Designing a Nanobody Against a DUF86 Domain Protein

The target is a DUF86 domain-containing protein from Candidatus Roizmanbacteria.

Target sequence: MTNVDILKRKLSQIQKYFAILRPIKKYEKEKIQKDEIIYGAVERYLYLLCQATIDFAEVVISFANLRKPGTYSEVFEILSEGDGLISHEISLKMKNMSGFRNILAHEYGQVKFEEVYKILTKDIDDINNFLDEIKVKIKLT

Starting nanobody, numbered sequentially along its chain: QLQLVESGGGLVQAGGSMRLSCAASRNIEYYIMGWHRQAPGKQRELVAKIAATSTDYADSVKGRFTISRDNTKNTVYLQMNSLKVEDTAVYYCAAHRSWLVDRYWGQGTQVTVSS

Folding the sequences together gives this model.
């Protein structure tokens, strides 16, 4: 019961960051690239979105009484084990997402614009797919 | 760090078949593998890509080309059937991972389709 409330709060954080990024995705590609304020917001909110997704996944592990992860990558491996809360395909994508989060945390500003733009406009949908698979297995609002 | 080497290109008559191979220097299980091509005077274009459970093809090659992979051999294949002169290009193997910024390209292999 209380763990459901924690899950809902973490989910709300993820939705908040999606909502912030959504209007930015409507700008012309060149505007995102050339406007340092807009591009800085993209990098920051992609980082926060990734972190919130990992935090949510860790709460899911605790909620489902699963084994304790040693790394962010292992979080998603655990969620896919056995009868799995997520598919193997989604697990692989979320492990990659955790790697991107680490790059942003430690090598801020080192990622080429084209890669950040691809993540913003395409790869970000993997988080929605991850959330959809979790919601099917765990009844969330 | 990931090295990709294409092979199997050459000259083939229109209507013929050819199979390209791409050998990777390391495990490719986590990679989205793809074939791209660049005809003279044109931009490089995606031909086919393969992830863990899915494939995708350019409209111009659907039904004629098949991408496949063998993770135990770290190899990706492109089976090209019903070849057309328009398929003449340098074919490049590519690898990337969703969310990750590392992209790798092979040196390319020439495919020439004669009428």
């Amino acid at each position: 019961m209380t763990n459901v409330d924690i899950l809902k709060r973490k989910l709300s954080q993820i939705q908040k960051y999606f909502a912030i990024l959504r209007p930015i995705k409507k700008y012309e590609k060149e505007k995102i690239q050339k406007d340092e304020i807009i591009y800085g917001a993209v990098e920051r909110y992609l980082y926060l979105l990734c972190q919130a997704t990992i935090d949510f996944a860790e709460v899911v592990i605790s909620f489902a009484n699963l084994r304790k992860p040693g790394t962010y990558s292992e979080v998603f491996e655990i969620l896919s084990e056995g009868d799995g809360l997520i598919s193997h395909e989604i697990s692989l994508k979320m492990k990659n997402m955790s790697g991107f989060r680490n790059i942003l945390a430690h090598e801020y500003g080192q990622v080429k614009f084209e890669e950040v733009y691809k993540i913003l406009t395409k790869d970000i949908d993997d988080i929605n797919n991850f959330l959809d698979e979790i919601k099917v297995k765990i009844k969330l609002t | 760090q990931l090295q990709l080497v294409e092979s199997g290109g050459g000259l083939v008559q229109a209507g013929g078949s050819m199979r390209l191979s791409c050998a990777a220097s390391r495990n490719i299980e986590y990679y989205i593998m793809g074939w791209h091509r660049q005809a003279p005077g044109k931009q490089r274009e995606l031909v086919a890509k393969i992830a863990a459970t899915s494939t995708d093809y350019a409209d111009s090659v659907k039904g004629r080309f098949t991408i496949s992979r063998d993770n135990t051999k770290n190899t990706v294949y492109l089976q090209m059937n019903s070849l057309k002169v328009e398929d003449t290009a340098v074919y490049y193997c590519a690898a990337h991972r969703s969310w990750l910024v590392d992209r790798y390209w092979g040196q390319g292999t020439q495919v020439t389709v004669s009428s």

All structures and binding effects described here are computed predictions, not measurements.

The first step is W99Y, in the binder's CDR3 loop, and predicted binding ends up worse. Trp99 lies against the target's Cys50, Asn96, Met97, Phe100, Ile119, Asp123, Ile124, Asp126 and Ile127, and hydrogen-bonds to both aspartates. Tyrosine yields no reliable binding pose, probably because its smaller ring cannot fill this largely hydrophobic pocket. The starting design remains the baseline.

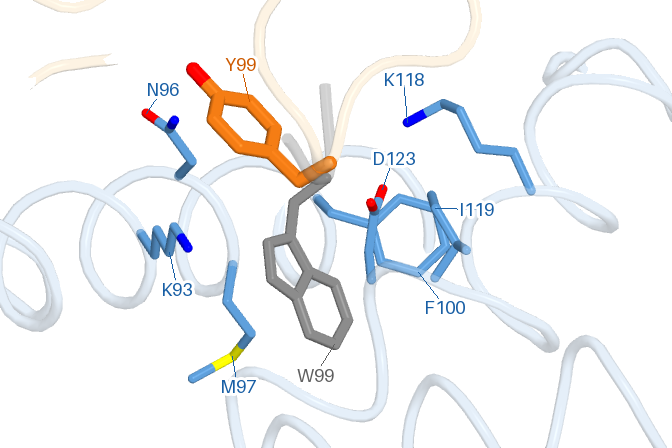
W99Y is overlaid on the earlier pose, with the old side chain gray, the new one orange, and target residues including Met97, Phe100 and Ile119 blue. Only one of the repeated predictions is pictured each time, with dashes for its possible hydrogen bonds; the text counts only contacts that most of the models share.

With W99H and V101H in place, the binder is predicted to underperform the baseline. The mutations replace both the pocket-filling tryptophan and a valine that rests on target Glu115, and the complex becomes uncertain. Histidine seems too small and polar for the pocket, although either change could contribute.

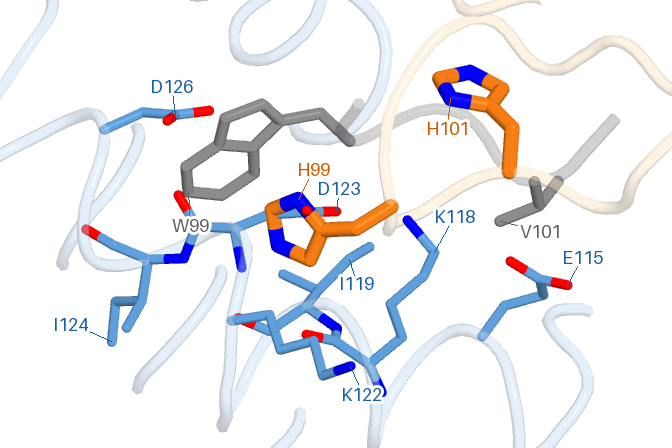
W99H and V101H are overlaid on the earlier pose near target Glu115, Ile119 and Asp123.

For the R103K variant, we would expect binding on par with the baseline's. Arg103, in CDR3, forms a salt bridge with target Glu115 but also sits near the target's positive Lys118. Lysine makes no lasting contact, so an attraction and a repulsion may disappear together. Arg103 stays.

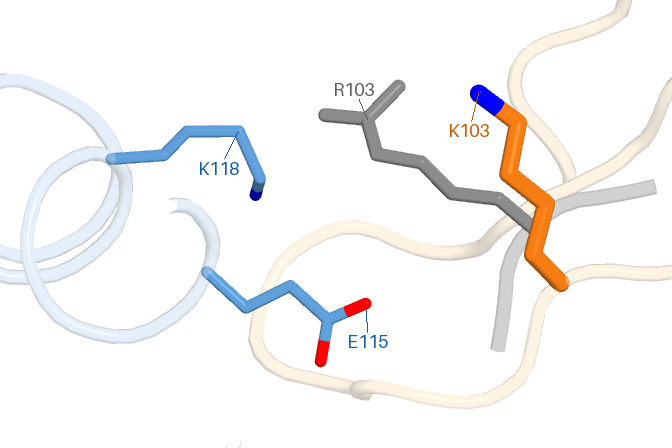
R103K is shown with target Glu115 and Lys118.

The predicted affinity conferred by W99R and V101M trails that of the baseline. No dependable pose emerges. Burying a charged arginine among the tryptophan's nonpolar neighbors is likely to be costly, but its effect cannot be separated from the methionine's.

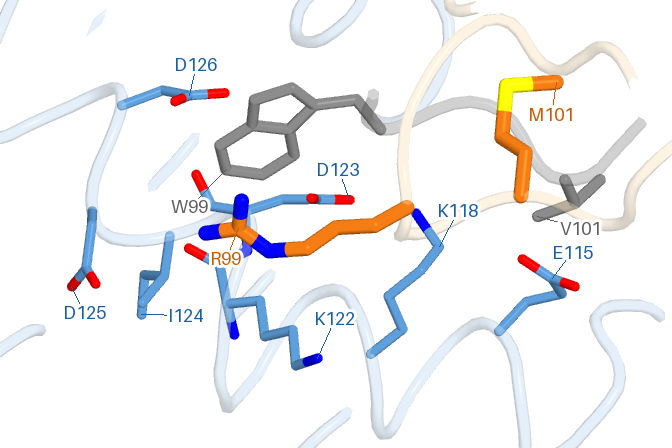
W99R and V101M are overlaid on the earlier pose near target Glu115, Asp123 and Asp126.

As for R103Q, the modelled binder ends up binding about as well as before, and the baseline stands. Neutral glutamine cannot form the salt bridge to target Glu115. Its pose is uncertain, but the result again suggests that this bridge adds little on balance.

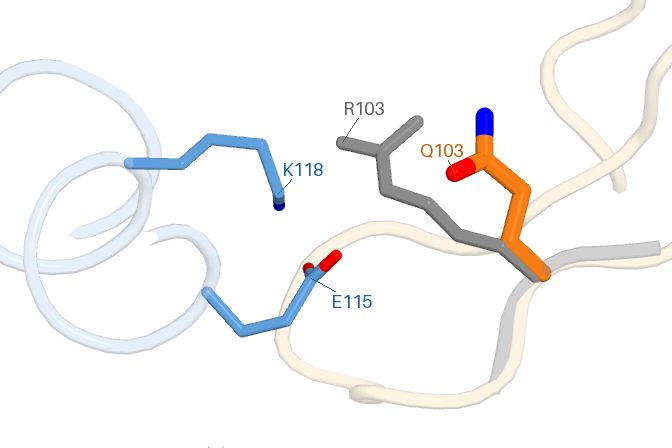
R103Q is shown with target Glu115 and Lys118.

With H96D and R97K in CDR3, the binder is expected to underperform the baseline. Its His96 only grazes target Lys118, and its Arg97 grazes target Asn96 and Lys118. The variant cannot be placed reliably, and such light contacts do not explain the loss.

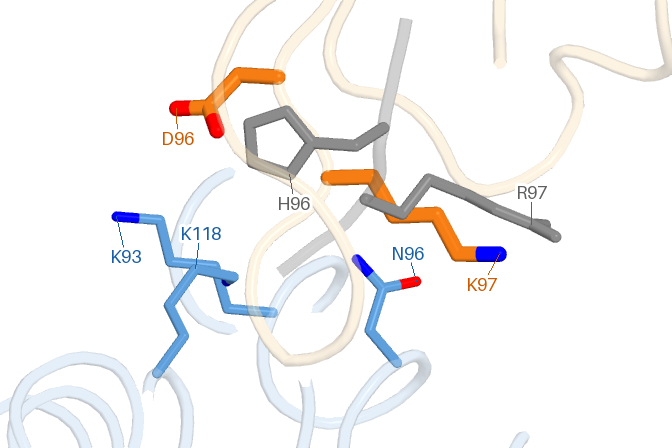
H96D and R97K are shown with target Lys93, Asn96 and Lys118.

For the L100G variant, we would expect much stronger binding than the baseline's. The binder's Leu100 rests on target Asn96, whereas glycine only brushes target Glu115, Lys118 and Ile119. The gains come elsewhere: binder Glu29, Tyr30 and Arg97 settle against target Leu92, Lys95 and Asn96, respectively, although Val101 leaves target Glu115. Removing a bulky side chain beside Trp99 may let the loops seat better. This variant becomes the baseline.

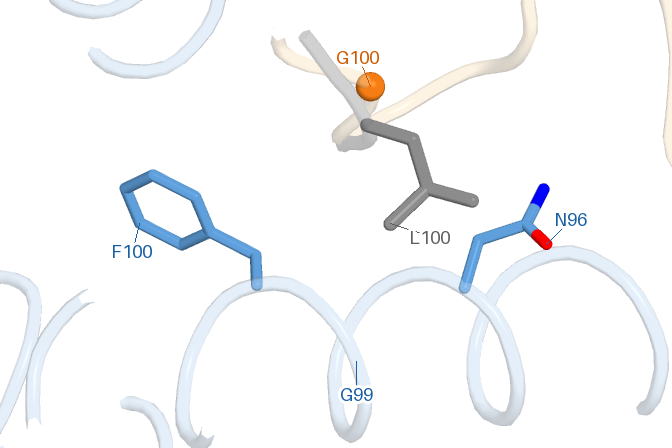
L100G is shown with target Asn96, Gly99 and Phe100.

The computed affinity conferred by R97G falls far below that of the new baseline. Arg97 now lies against target Asn96, and without it no convincing pose is found. Glycine removes that side chain and may make CDR3 too flexible.

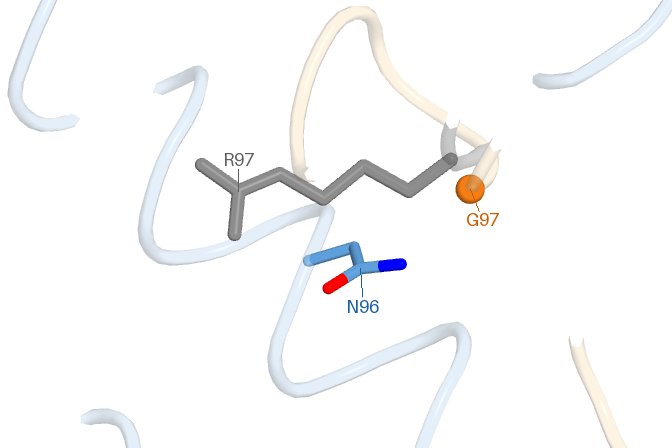
R97G is shown with target Asn96.

As for R97Y, the binder is predicted to bind much worse. Tyrosine is large, yet it gives no trustworthy pose either. Bulk alone apparently cannot replace arginine's long, flexible, charged side chain against target Asn96.

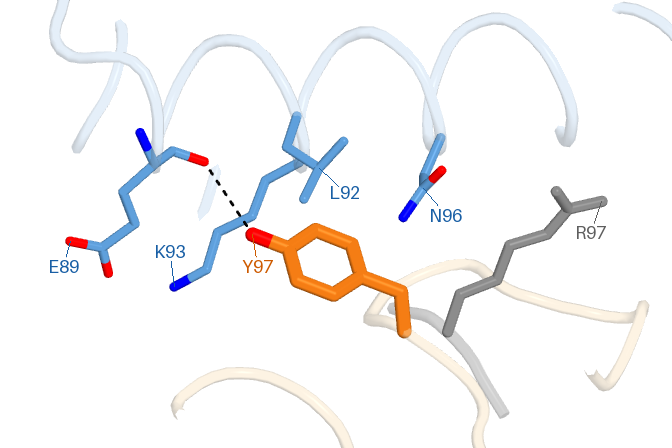
R97Y is shown with target Glu89, Leu92, Lys93 and Asn96.

With Y30L in CDR1 and S98T in CDR3, the binder is predicted to outperform the baseline. Leu30 keeps the packing against target Leu92 and Lys95 and the backbone hydrogen bond to target Asn96, giving up tyrosine's hydrogen bond to Lys95. Thr98 adds a methyl group while preserving serine's hydrogen bonds to target Asn96. This step alone cannot apportion the gain, and both mutations are carried forward.

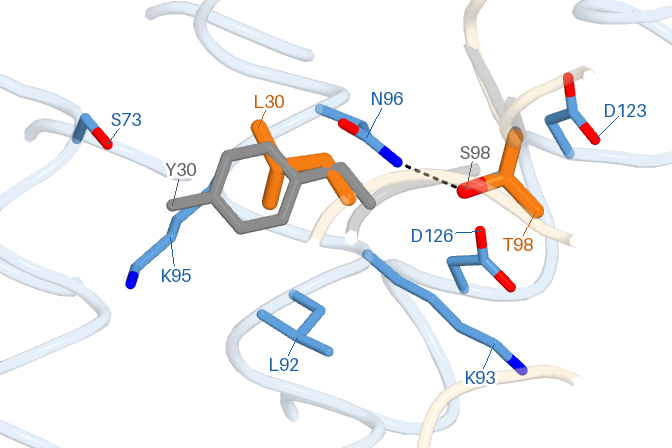
Y30L and S98T are shown with target Leu92, Lys93, Lys95 and Asn96.

For the L30Y reversion, we would expect weaker binding than the baseline's. Tyrosine recovers its hydrogen bond to target Lys95, but since Thr98 is unchanged, the comparison favors leucine itself. Leucine may fit the nonpolar parts of target Leu92 and Lys95 better, and a hydrogen bond that competes with water is often worth little.

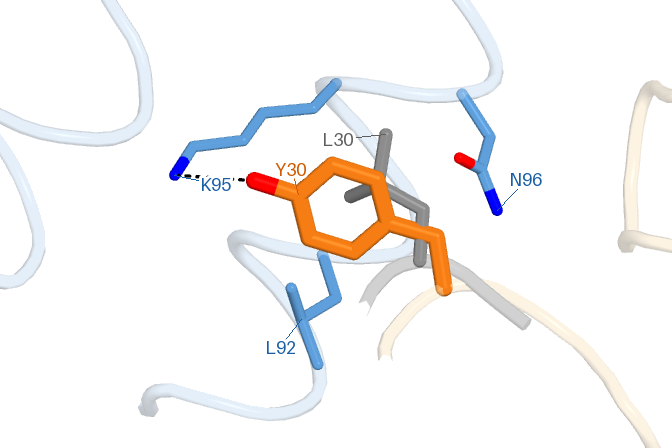
L30Y is shown with target Leu92, Lys95 and Asn96.

The predicted affinity conferred by R97S trails the baseline's by a wide margin. Where arginine presses against target Asn96, serine hardly reaches that residue or Lys118, and binder Leu30 loses its packing against target Lys95. Arg97 may therefore help position more than its own loop.

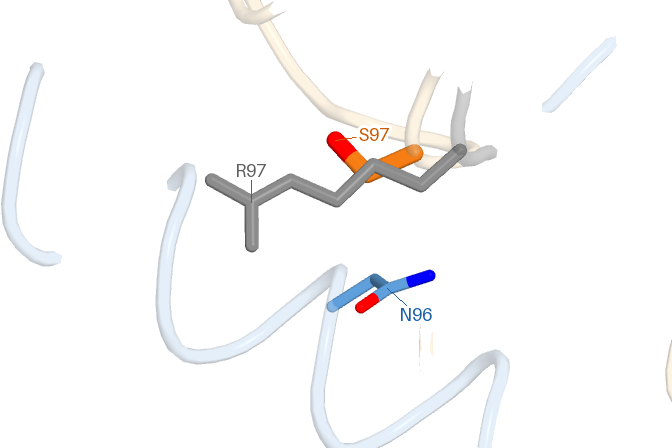
R97S is shown with target Asn96.

As for L30N with A52R, modelled binding ends up much worse. Asn30 hydrogen-bonds to target Asn96 but loses leucine's packing against target Leu92 and Lys95. In CDR2, Arg52 lies against target His88 and Leu92, where alanine only skimmed Leu92. The lost nonpolar contact may outweigh this addition, or the arginine may itself be harmful.

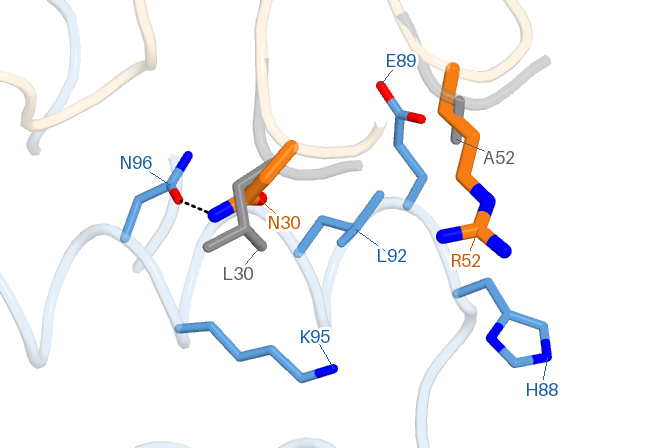
L30N and A52R are shown with target His88, Leu92, Lys95 and Asn96.

With A51Y and W99M in place, the binder is expected to fall far short of the baseline. Ala51, in CDR2, has no steady contact to lose, and the variant has no reliable pose. Methionine is hydrophobic but lacks tryptophan's broad ring and hydrogen-bond donor, a plausible cause, although Tyr51 may also interfere.

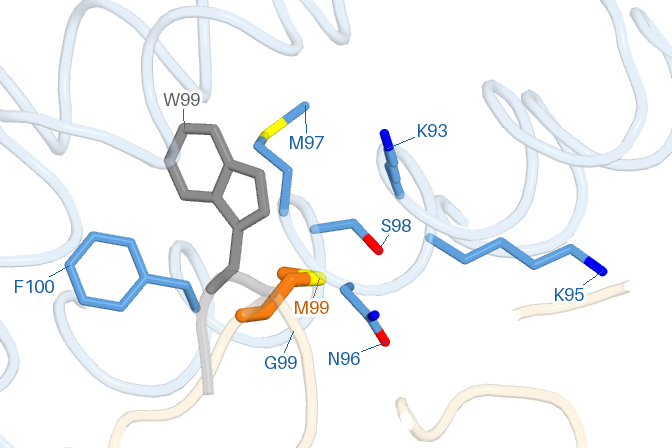
W99M is overlaid on the earlier pose near target Asn96, Met97 and Phe100.

For the variant with R97K and W99K, we would expect far weaker binding than the baseline's. Lysines replace both the arginine on target Asn96 and the tryptophan in the pocket, leaving the pose unresolved. Earlier steps suggest that both positions are sensitive, so neither takes sole blame.

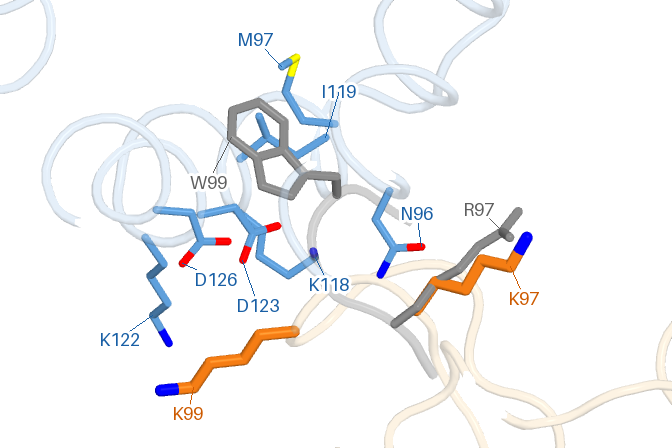
R97K and W99K are overlaid on the earlier pose near target Asn96, Met97, Ile119 and Asp123.

The predicted affinity conferred by A51V and G100A greatly exceeds that of the baseline. Val51 reaches target Glu89, which alanine did not, and Ala100 makes a backbone hydrogen bond to target Lys118 in place of glycine's faint contacts. Binder Glu29 gains a salt bridge to target Lys95, and Ala52 settles against target His88 and Leu92. Meanwhile, binder Glu29 and Leu30 stop packing against target Leu92, as does Arg97 against target Asn96. Valine may fill a gap while alanine stiffens CDR3, but their shares are unknown. Both enter the baseline.

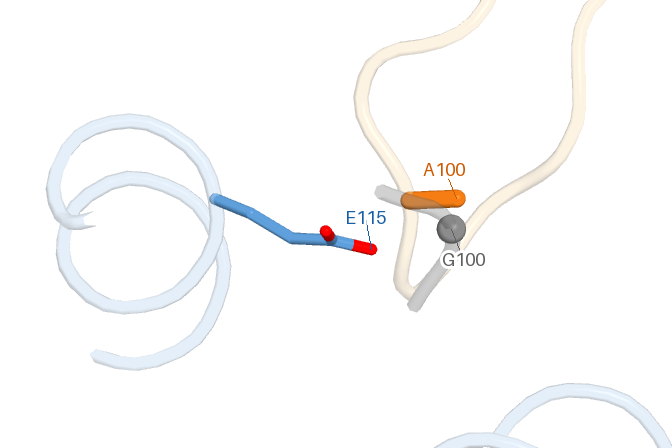
G100A is shown with target Glu115.

As for Y31F with A52G, the binder is predicted to end up binding worse. Position 31, in CDR1, only skims target Leu92 with either ring. Gly52 loses most of alanine's contact with target His88 and Leu92, although binder Thr53 moves against His88. The missing methyl group is a likely cause, but the lost tyrosine hydroxyl may matter too. Neither mutation is kept.

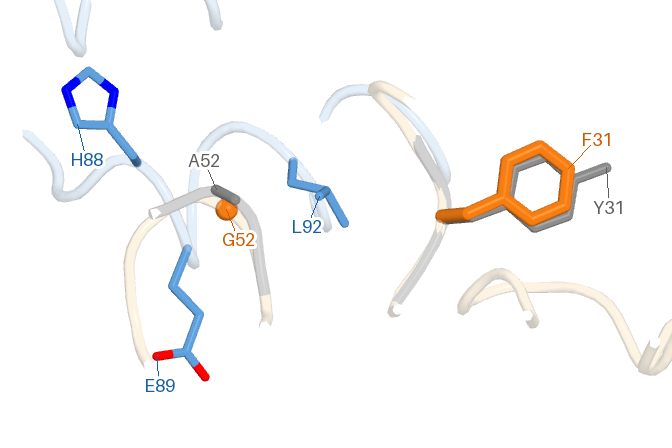
Y31F and A52G are shown with target His88, Glu89 and Leu92.

The best design thus carries Y30L, A51V, S98T and L100A relative to the start. It is predicted to bind far better than the starting nanobody, and its interface is modelled with confidence.

Final sequence: QLQLVESGGGLVQAGGSMRLSCAASRNIELYIMGWHRQAPGKQRELVAKIVATSTDYADSVKGRFTISRDNTKNTVYLQMNSLKVEDTAVYYCAAHRTWAVDRYWGQGTQVTVSS

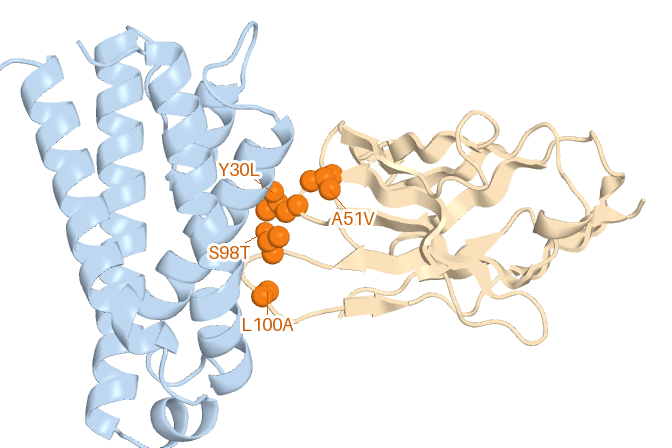
The final complex is shown with the target pale blue, the binder pale orange, and side chains that differ from the start as orange spheres.

Against this helical site, the predictions favor a binder anchored by Trp99, whose large ring fills a hydrophobic pocket while the residue hydrogen-bonds to target Asp123 and Asp126. Beside it, they favor a small residue at position 100, with alanine in the best design. That design also uses Thr98 to hydrogen-bond to target Asn96 and touch Lys93, and Val101 to cover target Glu115 and Lys118. Arginine is preferred at binder position 97, although the final contacts do not show why, whereas position 103 tolerates lysine or glutamine.

In CDR1 and CDR2, the favored combination is the modestly sized nonpolar Leu30, Val51 and Ala52 along the target's stretch from His88 to Lys95, with acidic Glu29 paired to target Lys95. The predictions argue against replacing Trp99 or Arg97, restoring a bulky leucine at position 100, or trading Leu30 for tyrosine to gain a hydrogen bond.